# Substitutions in a minibinder against a WxcM-like domain

The target is the WxcM-like C-terminal domain from Algoriphagus.

Target sequence: MATTELNNKRLEYHAPWQIEIPGHANESGSVHFWENFQLFPNGVLRCFWISGVKEGESRGNHAHWQESQVIVSIAGKLEIKVIGLDGNTTVFILERPGVGLYIPPLNWIEIHFSADAVLLGLGDRAFSEADYIRDKNYFGSLQ

Starting binder sequence: SPVEAELAKMKAEHDAVQEGYYEQMDEIKASGGSQEEFNKVNQEMLEAKIAYYDARPEFKKANQ

Folding the sequences together gives this model.
Amino acid sequence: MATTELNNKRLEYHAPWQIEIPGHANESGSVHFWENFQLFPNGVLRCFWISGVKEGESRGNHAHWQESQVIVSIAGKLEIKVIGLDGNTTVFILERPGVGLYIPPLNWIEIHFSADAVLLGLGDRAFSEADYIRDKNYFGSLQ
Amino acid sequence: SPVEAELAKMKAEHDAVQEGYYEQMDEIKASGGSQEEFNKVNQEMLEAKIAYYDARPEFKKANQ
């Protein structure tokens, strides 16, 4: 019953959406944290961060078959272009650590960095190269 | 149409296969199974998902 309902939800394509990252901030600084077991029922299985990217250069340029990710800008600004399995293109701007982007599987992402940007990524699967879709035309053919 | 009906059947079969893999993964988690067991099921699930998504464009193209 509950397991079947969870499996059915996990079988559907979902477009990314912006989420709040809980935290506290004052004039002396801030703390933010991830404890969301609704989005990540098995917790965070990998995390990564990207810094030092020259302004205007991109990262990402792939989709995932099974991994869901949360992307947060812990410094600077990220512009995230998403092309979904549904064919829609959406652009998200992340520019503070209290706002993240939840990216379910089968969403192609391209990420542009401001000069000072630092991206934090959280994933719900262990690293697997087989999980990557790196050919954009191939991704487009899957619709 | 007959094409749409067959695509719906392919999806229903794919969903059933994926549900079976999710059930296996849930059982591994509940029994305290290893990450290696989980990864093996995840890999099989991935292969089935790729096969399904590859089959759809080929079927559509063959029936234009």

Every verdict on binding here comes from a predicted interface, so structures and outcomes alike are computed rather than measured.

## Round 1: L46Y

L46Y is predicted to diminish binding sharply. In the parent, here the starting design, Leu46 on the binder's second helix rests against the target's Trp65, Gln66 and Ala130. With tyrosine there, no reliable bound arrangement emerges. The larger, rigid ring may not fit the space that leucine occupies.

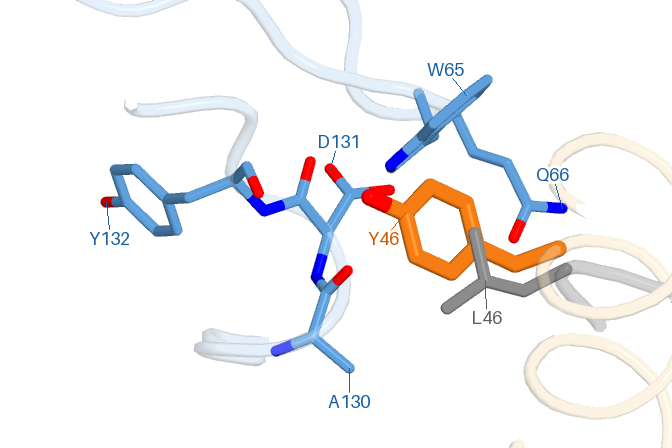
L46Y is overlaid on the parent's pose near target Trp65, Gln66 and Ala130, with the old side chain gray, the new one orange and target residues blue. In every panel, a dashed line is a polar contact in that particular model; the description keeps to bonds found in a majority of the models.

## Round 2: D54N

The predicted effect of D54N is positive. Asp54, on the second helix, hydrogen-bonds to the target's Tyr138 and lies against it. Asparagine keeps the hydrogen bond without the packing, while the binder's Met45 gains contact with target Gln66. A neutral amide may suit this aromatic neighbor because it costs less to shield from water than a charged carboxylate. D54N is carried forward.

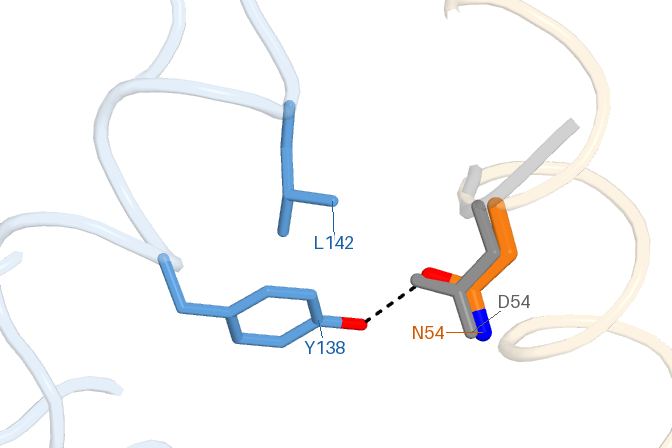
D54N is shown with target Tyr138 and Leu142.

## Round 3: L46N

L46N scores far below the new parent. Leucine's packing against target Trp65, Gln66 and Ala130 gives way to a model too uncertain for its contacts to be read. Asparagine is close to leucine in size but polar, so excess bulk cannot be the only hazard here. The site probably needs a nonpolar surface too.

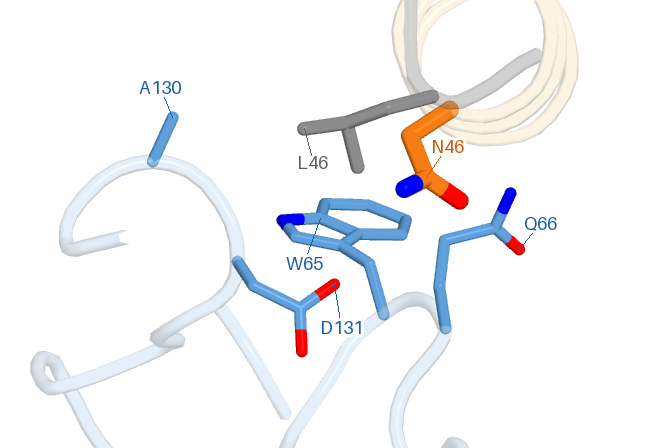
L46N is overlaid on the parent's pose beside target Trp65, Gln66, Ala130 and Asp131.

## Round 4: Y22E

Y22E is predicted to diminish binding. Tyr22, on the binder's first helix, lies across Arg10 and Leu11 of a target helix. Glutamate trades that packing for a salt bridge with Arg10, and the binder's Leu46 picks up target Asp131. The charge pairing looks attractive, but it apparently cannot replace a broad ring covering two side chains.

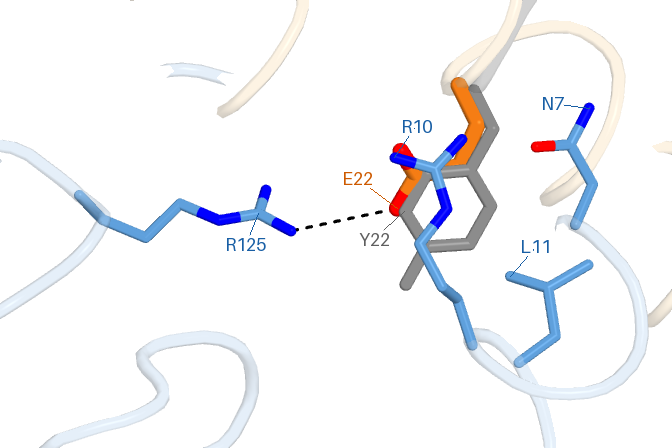
Y22E is shown with target Asn7, Arg10, Leu11 and Arg125.

## Round 5: D26N

D26N scores about level with the parent, which stays in place. Asp26, a turn along from Tyr22, forms a salt bridge with target Arg10, whereas asparagine finds no lasting partner. The binder's Met45 also leaves target Gln66. This salt bridge seems to contribute little, perhaps because water competes well for both charges.

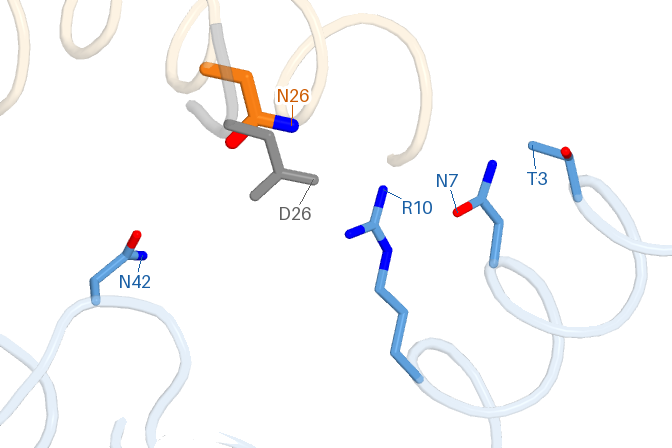
D26N is shown with target Thr3, Asn7, Arg10 and Asn42.

## Round 6: L46K

For L46K, the predicted effect is strongly negative. Lysine retains leucine's contacts with target Trp65, Gln66 and Ala130, reaches Asp131 and hydrogen-bonds to Ser128, although the binder's Met45 loses target Gln66. Those contacts alone do not explain the drop. Lysine may pay for partly burying its charge, and together with tyrosine and asparagine it suggests that this site favors a compact, nonpolar side chain.

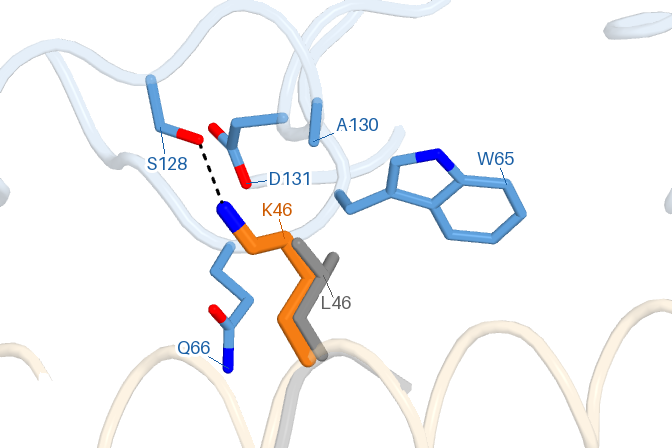
L46K is shown with target Trp65, Gln66, Ser128, Ala130 and Asp131.

## Round 7: Y22K

Y22K scores below the parent. Where tyrosine covers target Arg10 and Leu11, lysine only grazes Asn7. The binder also loses the salt bridge from Asp26 to Arg10 and the contact from Met45 to target Gln66. Repulsion from Arg10 could contribute, but since both charges fare worse at position 22, the missing ring is the simpler explanation.

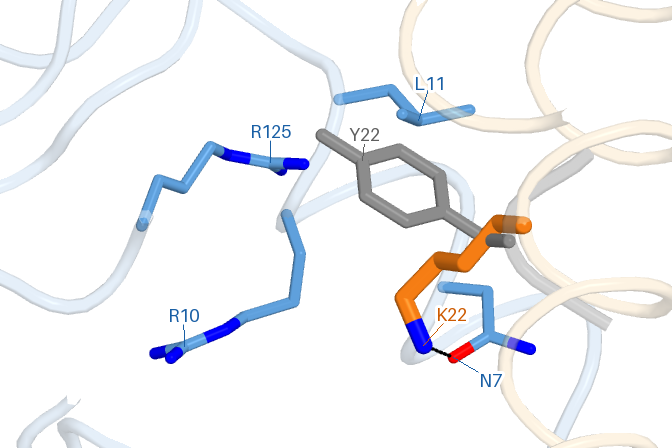
Y22K is shown with target Asn7, Arg10, Leu11 and Arg125.

## Round 8: N42D

N42D is predicted to boost binding. In the parent, Asn42 of the binder's second helix hydrogen-bonds to target Arg125. Aspartate forms a salt bridge with that arginine, packs against it, and hydrogen-bonds to target Gln66, including through the backbone. Unlike glutamate at position 22, it adds a complementary charge while preserving the side chain's shape, which probably explains the gain. The parent now carries D54N+N42D.

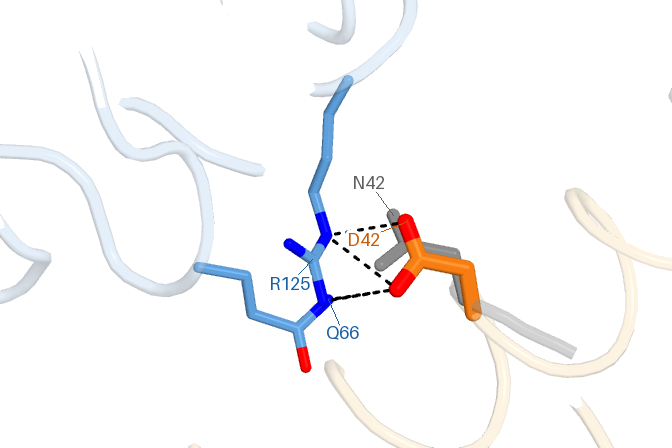
N42D is shown with target Gln66 and Arg125.

## Round 9: Y53H

Predicted binding falls steeply with Y53H. Tyr53, on the second helix, sits against the target's Trp65, Leu85 and Leu106. Histidine keeps Trp65 and Leu106 but loses Leu85, and the binder shifts on the target.

On the first helix, Asp15 and Gln18 gain target Leu11 and Tyr21 hydrogen-bonds to target Arg125, while Glu19 and Tyr22 lose hydrogen bonds and Tyr22 leaves Leu11. A smaller, more polar ring seems to anchor the binder less well on this hydrophobic patch.

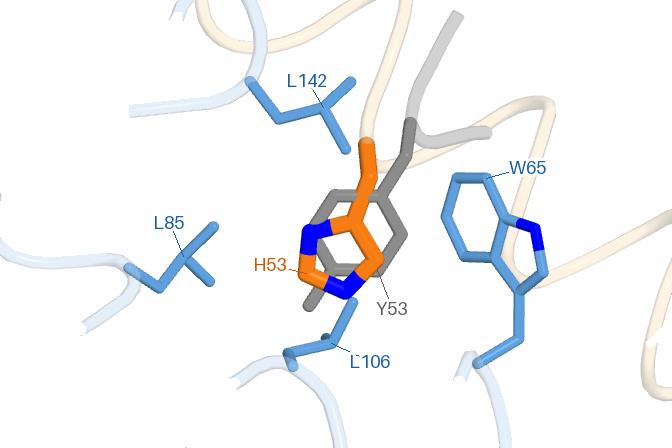
Y53H is shown with target Trp65, Leu85, Leu106 and Leu142.

## Round 10: D15N

D15N leaves predicted binding essentially unchanged and is not kept. Asp15, on the first helix, only brushes target Leu11, and asparagine is similarly remote from Leu11 and Glu12. Elsewhere, the binder's Lys29 swaps packing for a hydrogen bond with target Asn42, and Met45 loses target Gln66. Charge appears to matter little at this fringe position.

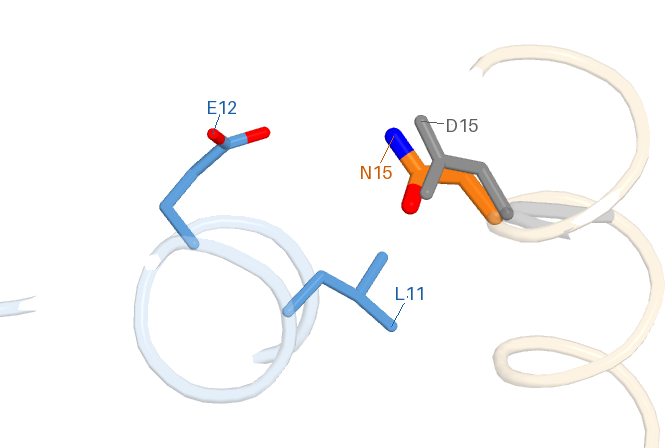
D15N is shown with target Leu11 and Glu12.

## Round 11: Q35M

Q35M scores far below the parent. Gln35, early in the second helix, touches target Leu45. Methionine might seem a natural partner for leucine, yet it holds no consistent contact with the target.

The first helix also changes its grip. Gln18, Tyr22 and Lys29 make new contacts, but Glu19 loses its hydrogen bond to target Asn7, and Tyr22 and Asp26 lose their polar links to target Arg10. Why one substitution has such distant effects is unclear.

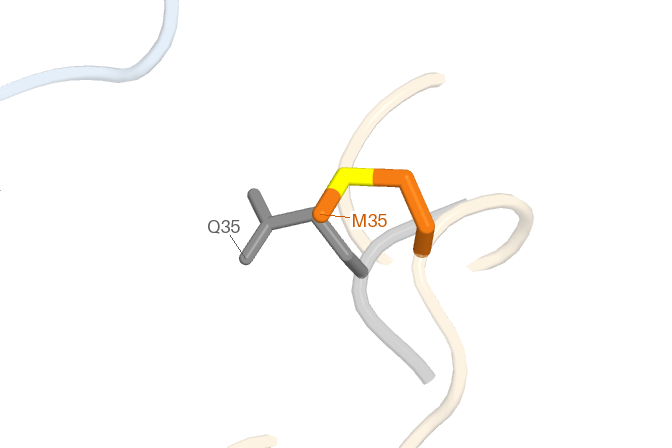
Q35M is shown with the old binder laid onto the new pose and no target residue near enough to be drawn.

## Round 12: N54H

The predicted effect of N54H is neutral, so asparagine stays. Both side chains hydrogen-bond to target Tyr138 and pack against it. On the first helix, Asp15, Gln18 and Glu19 gain target Leu11, while Tyr22 loses it and the polar links from Tyr22 and Asp26 to target Arg10 disappear. Histidine is usually uncharged, so the tie fits the idea that position 54 prefers a neutral hydrogen-bonding group.

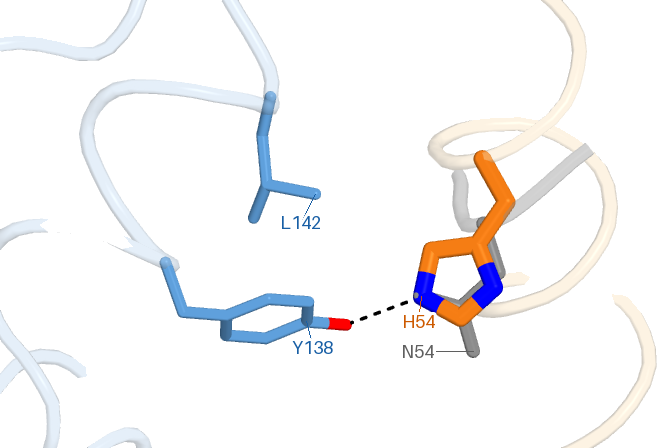
N54H is shown with target Tyr138 and Leu142.

## Round 13: P57I

P57I scores above the parent. Pro57, late in the second helix, scarcely reaches target Ser141, whereas isoleucine packs against both Ser141 and Tyr138. The binder's Tyr53 exchanges target Leu85 for Leu142, Lys60 hydrogen-bonds to the backbone of target Gln143, and Gln18 meets target Leu11.

The added nonpolar surface probably helps secure the target's C-terminal end. Replacing proline also restores a backbone NH, which may steady the helix. The parent becomes D54N+N42D+P57I.

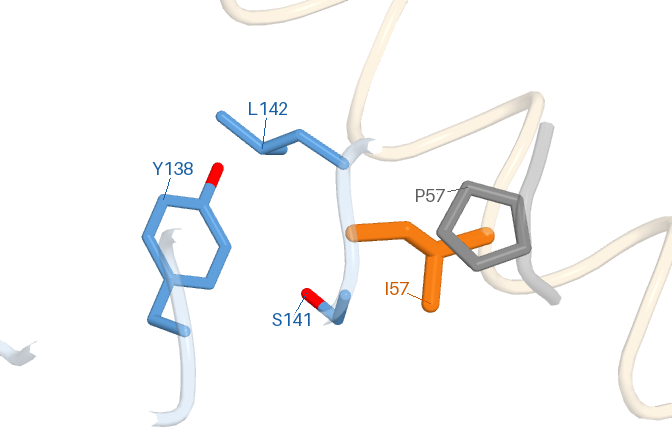
P57I is shown with target Tyr138, Ser141 and Leu142.

## Round 14: Y53V

With Y53V, the predicted effect is negative. Tyrosine now spans target Trp65, Leu106 and Leu142, but valine reaches only Trp65. The binder's Lys49 and Arg56 lose hydrogen bonds to the backbones of target Trp65 and Leu142, respectively, and Ile57 leaves target Ser141. New contacts from the binder's Tyr22, Gln43 and Lys49 evidently do not compensate. Like histidine, valine seems too small for the patch, even though it is hydrophobic.

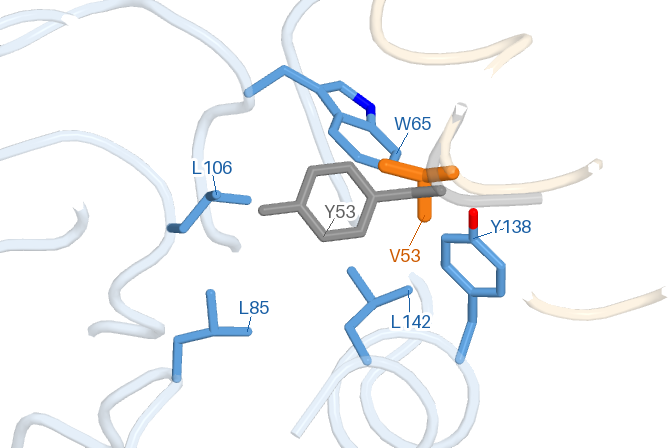
Y53V is shown with target Trp65, Leu85, Leu106, Tyr138 and Leu142.

## Round 15: I57Q

I57Q is predicted to diminish binding severely. Isoleucine nestles against target Tyr138 and Ser141, but glutamine yields no trustworthy placement of the binder. Glutamine would also restore the backbone NH that proline lacks, so isoleucine's advantage probably depends on its nonpolar packing and not merely on the removal of proline.

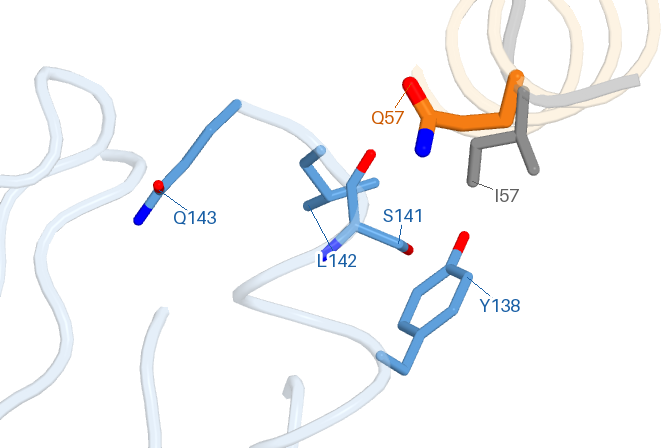
I57Q is overlaid on the parent's pose beside target Tyr138, Ser141, Leu142 and Gln143.

## Round 16: K49E

K49E scores below the parent. Lys49, on the second helix, lies along target Trp65 and hydrogen-bonds to its backbone. Glutamate keeps the packing but not the bond, as expected if lysine donates to a carbonyl oxygen, which a carboxylate cannot do. The binder's Tyr53 regains target Leu85, but Lys29 and Phe38 leave target Asn42, and Asp42 loses its backbone hydrogen bond with target Gln66.

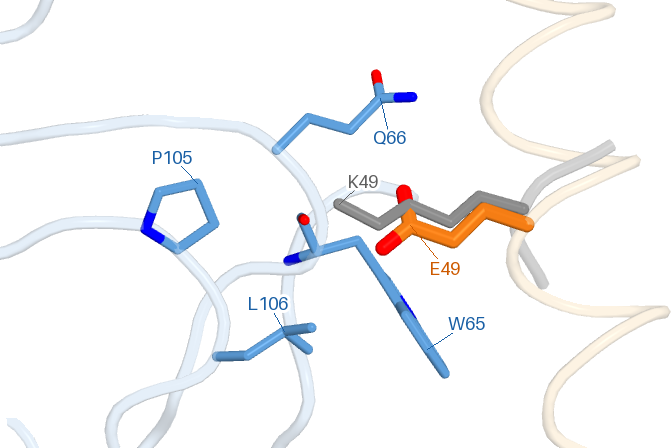
K49E is shown with target Trp65, Gln66, Pro105 and Leu106.

## The resulting design

The best design overall is N42D+D54N+P57I. It scores far above the starting binder, and its interface is modelled with confidence.

Final binder sequence: SPVEAELAKMKAEHDAVQEGYYEQMDEIKASGGSQEEFNKVDQEMLEAKIAYYNARIEFKKANQ

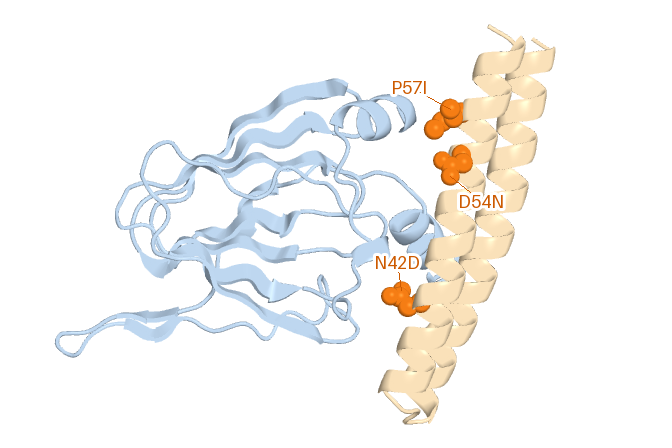
The final complex has the target in pale blue, the binder in pale orange and the side chains that differ from the start as orange spheres.

## What this target wants from a binder

The predictions favor a second helix that covers the target's Trp65 and its surroundings with well-fitted side chains. That means leucine at binder position 46, a large aromatic ring at 53, and a nonpolar residue such as isoleucine at 57, against target Tyr138 and Ser141. On the first helix, they favor tyrosine at 22, lying over target Arg10 and Leu11.

Among the binder's polar positions, the preferred choices are aspartate at 42 for target Arg125 and Gln66, a donor such as lysine at 49 for the Trp65 backbone, and neutral asparagine or histidine at 54 for Tyr138. Glutamine at 35 is worth keeping, though the reason is uncertain. Positions 15 and 26 tolerate losing their charge.

The predictions argue against bulky, polar or charged replacements at 46, smaller side chains at 53, glutamine at 57, methionine at 35 and charge reversal at 49. They also disfavor giving up the ring at 22 for a charge, even one that forms a salt bridge.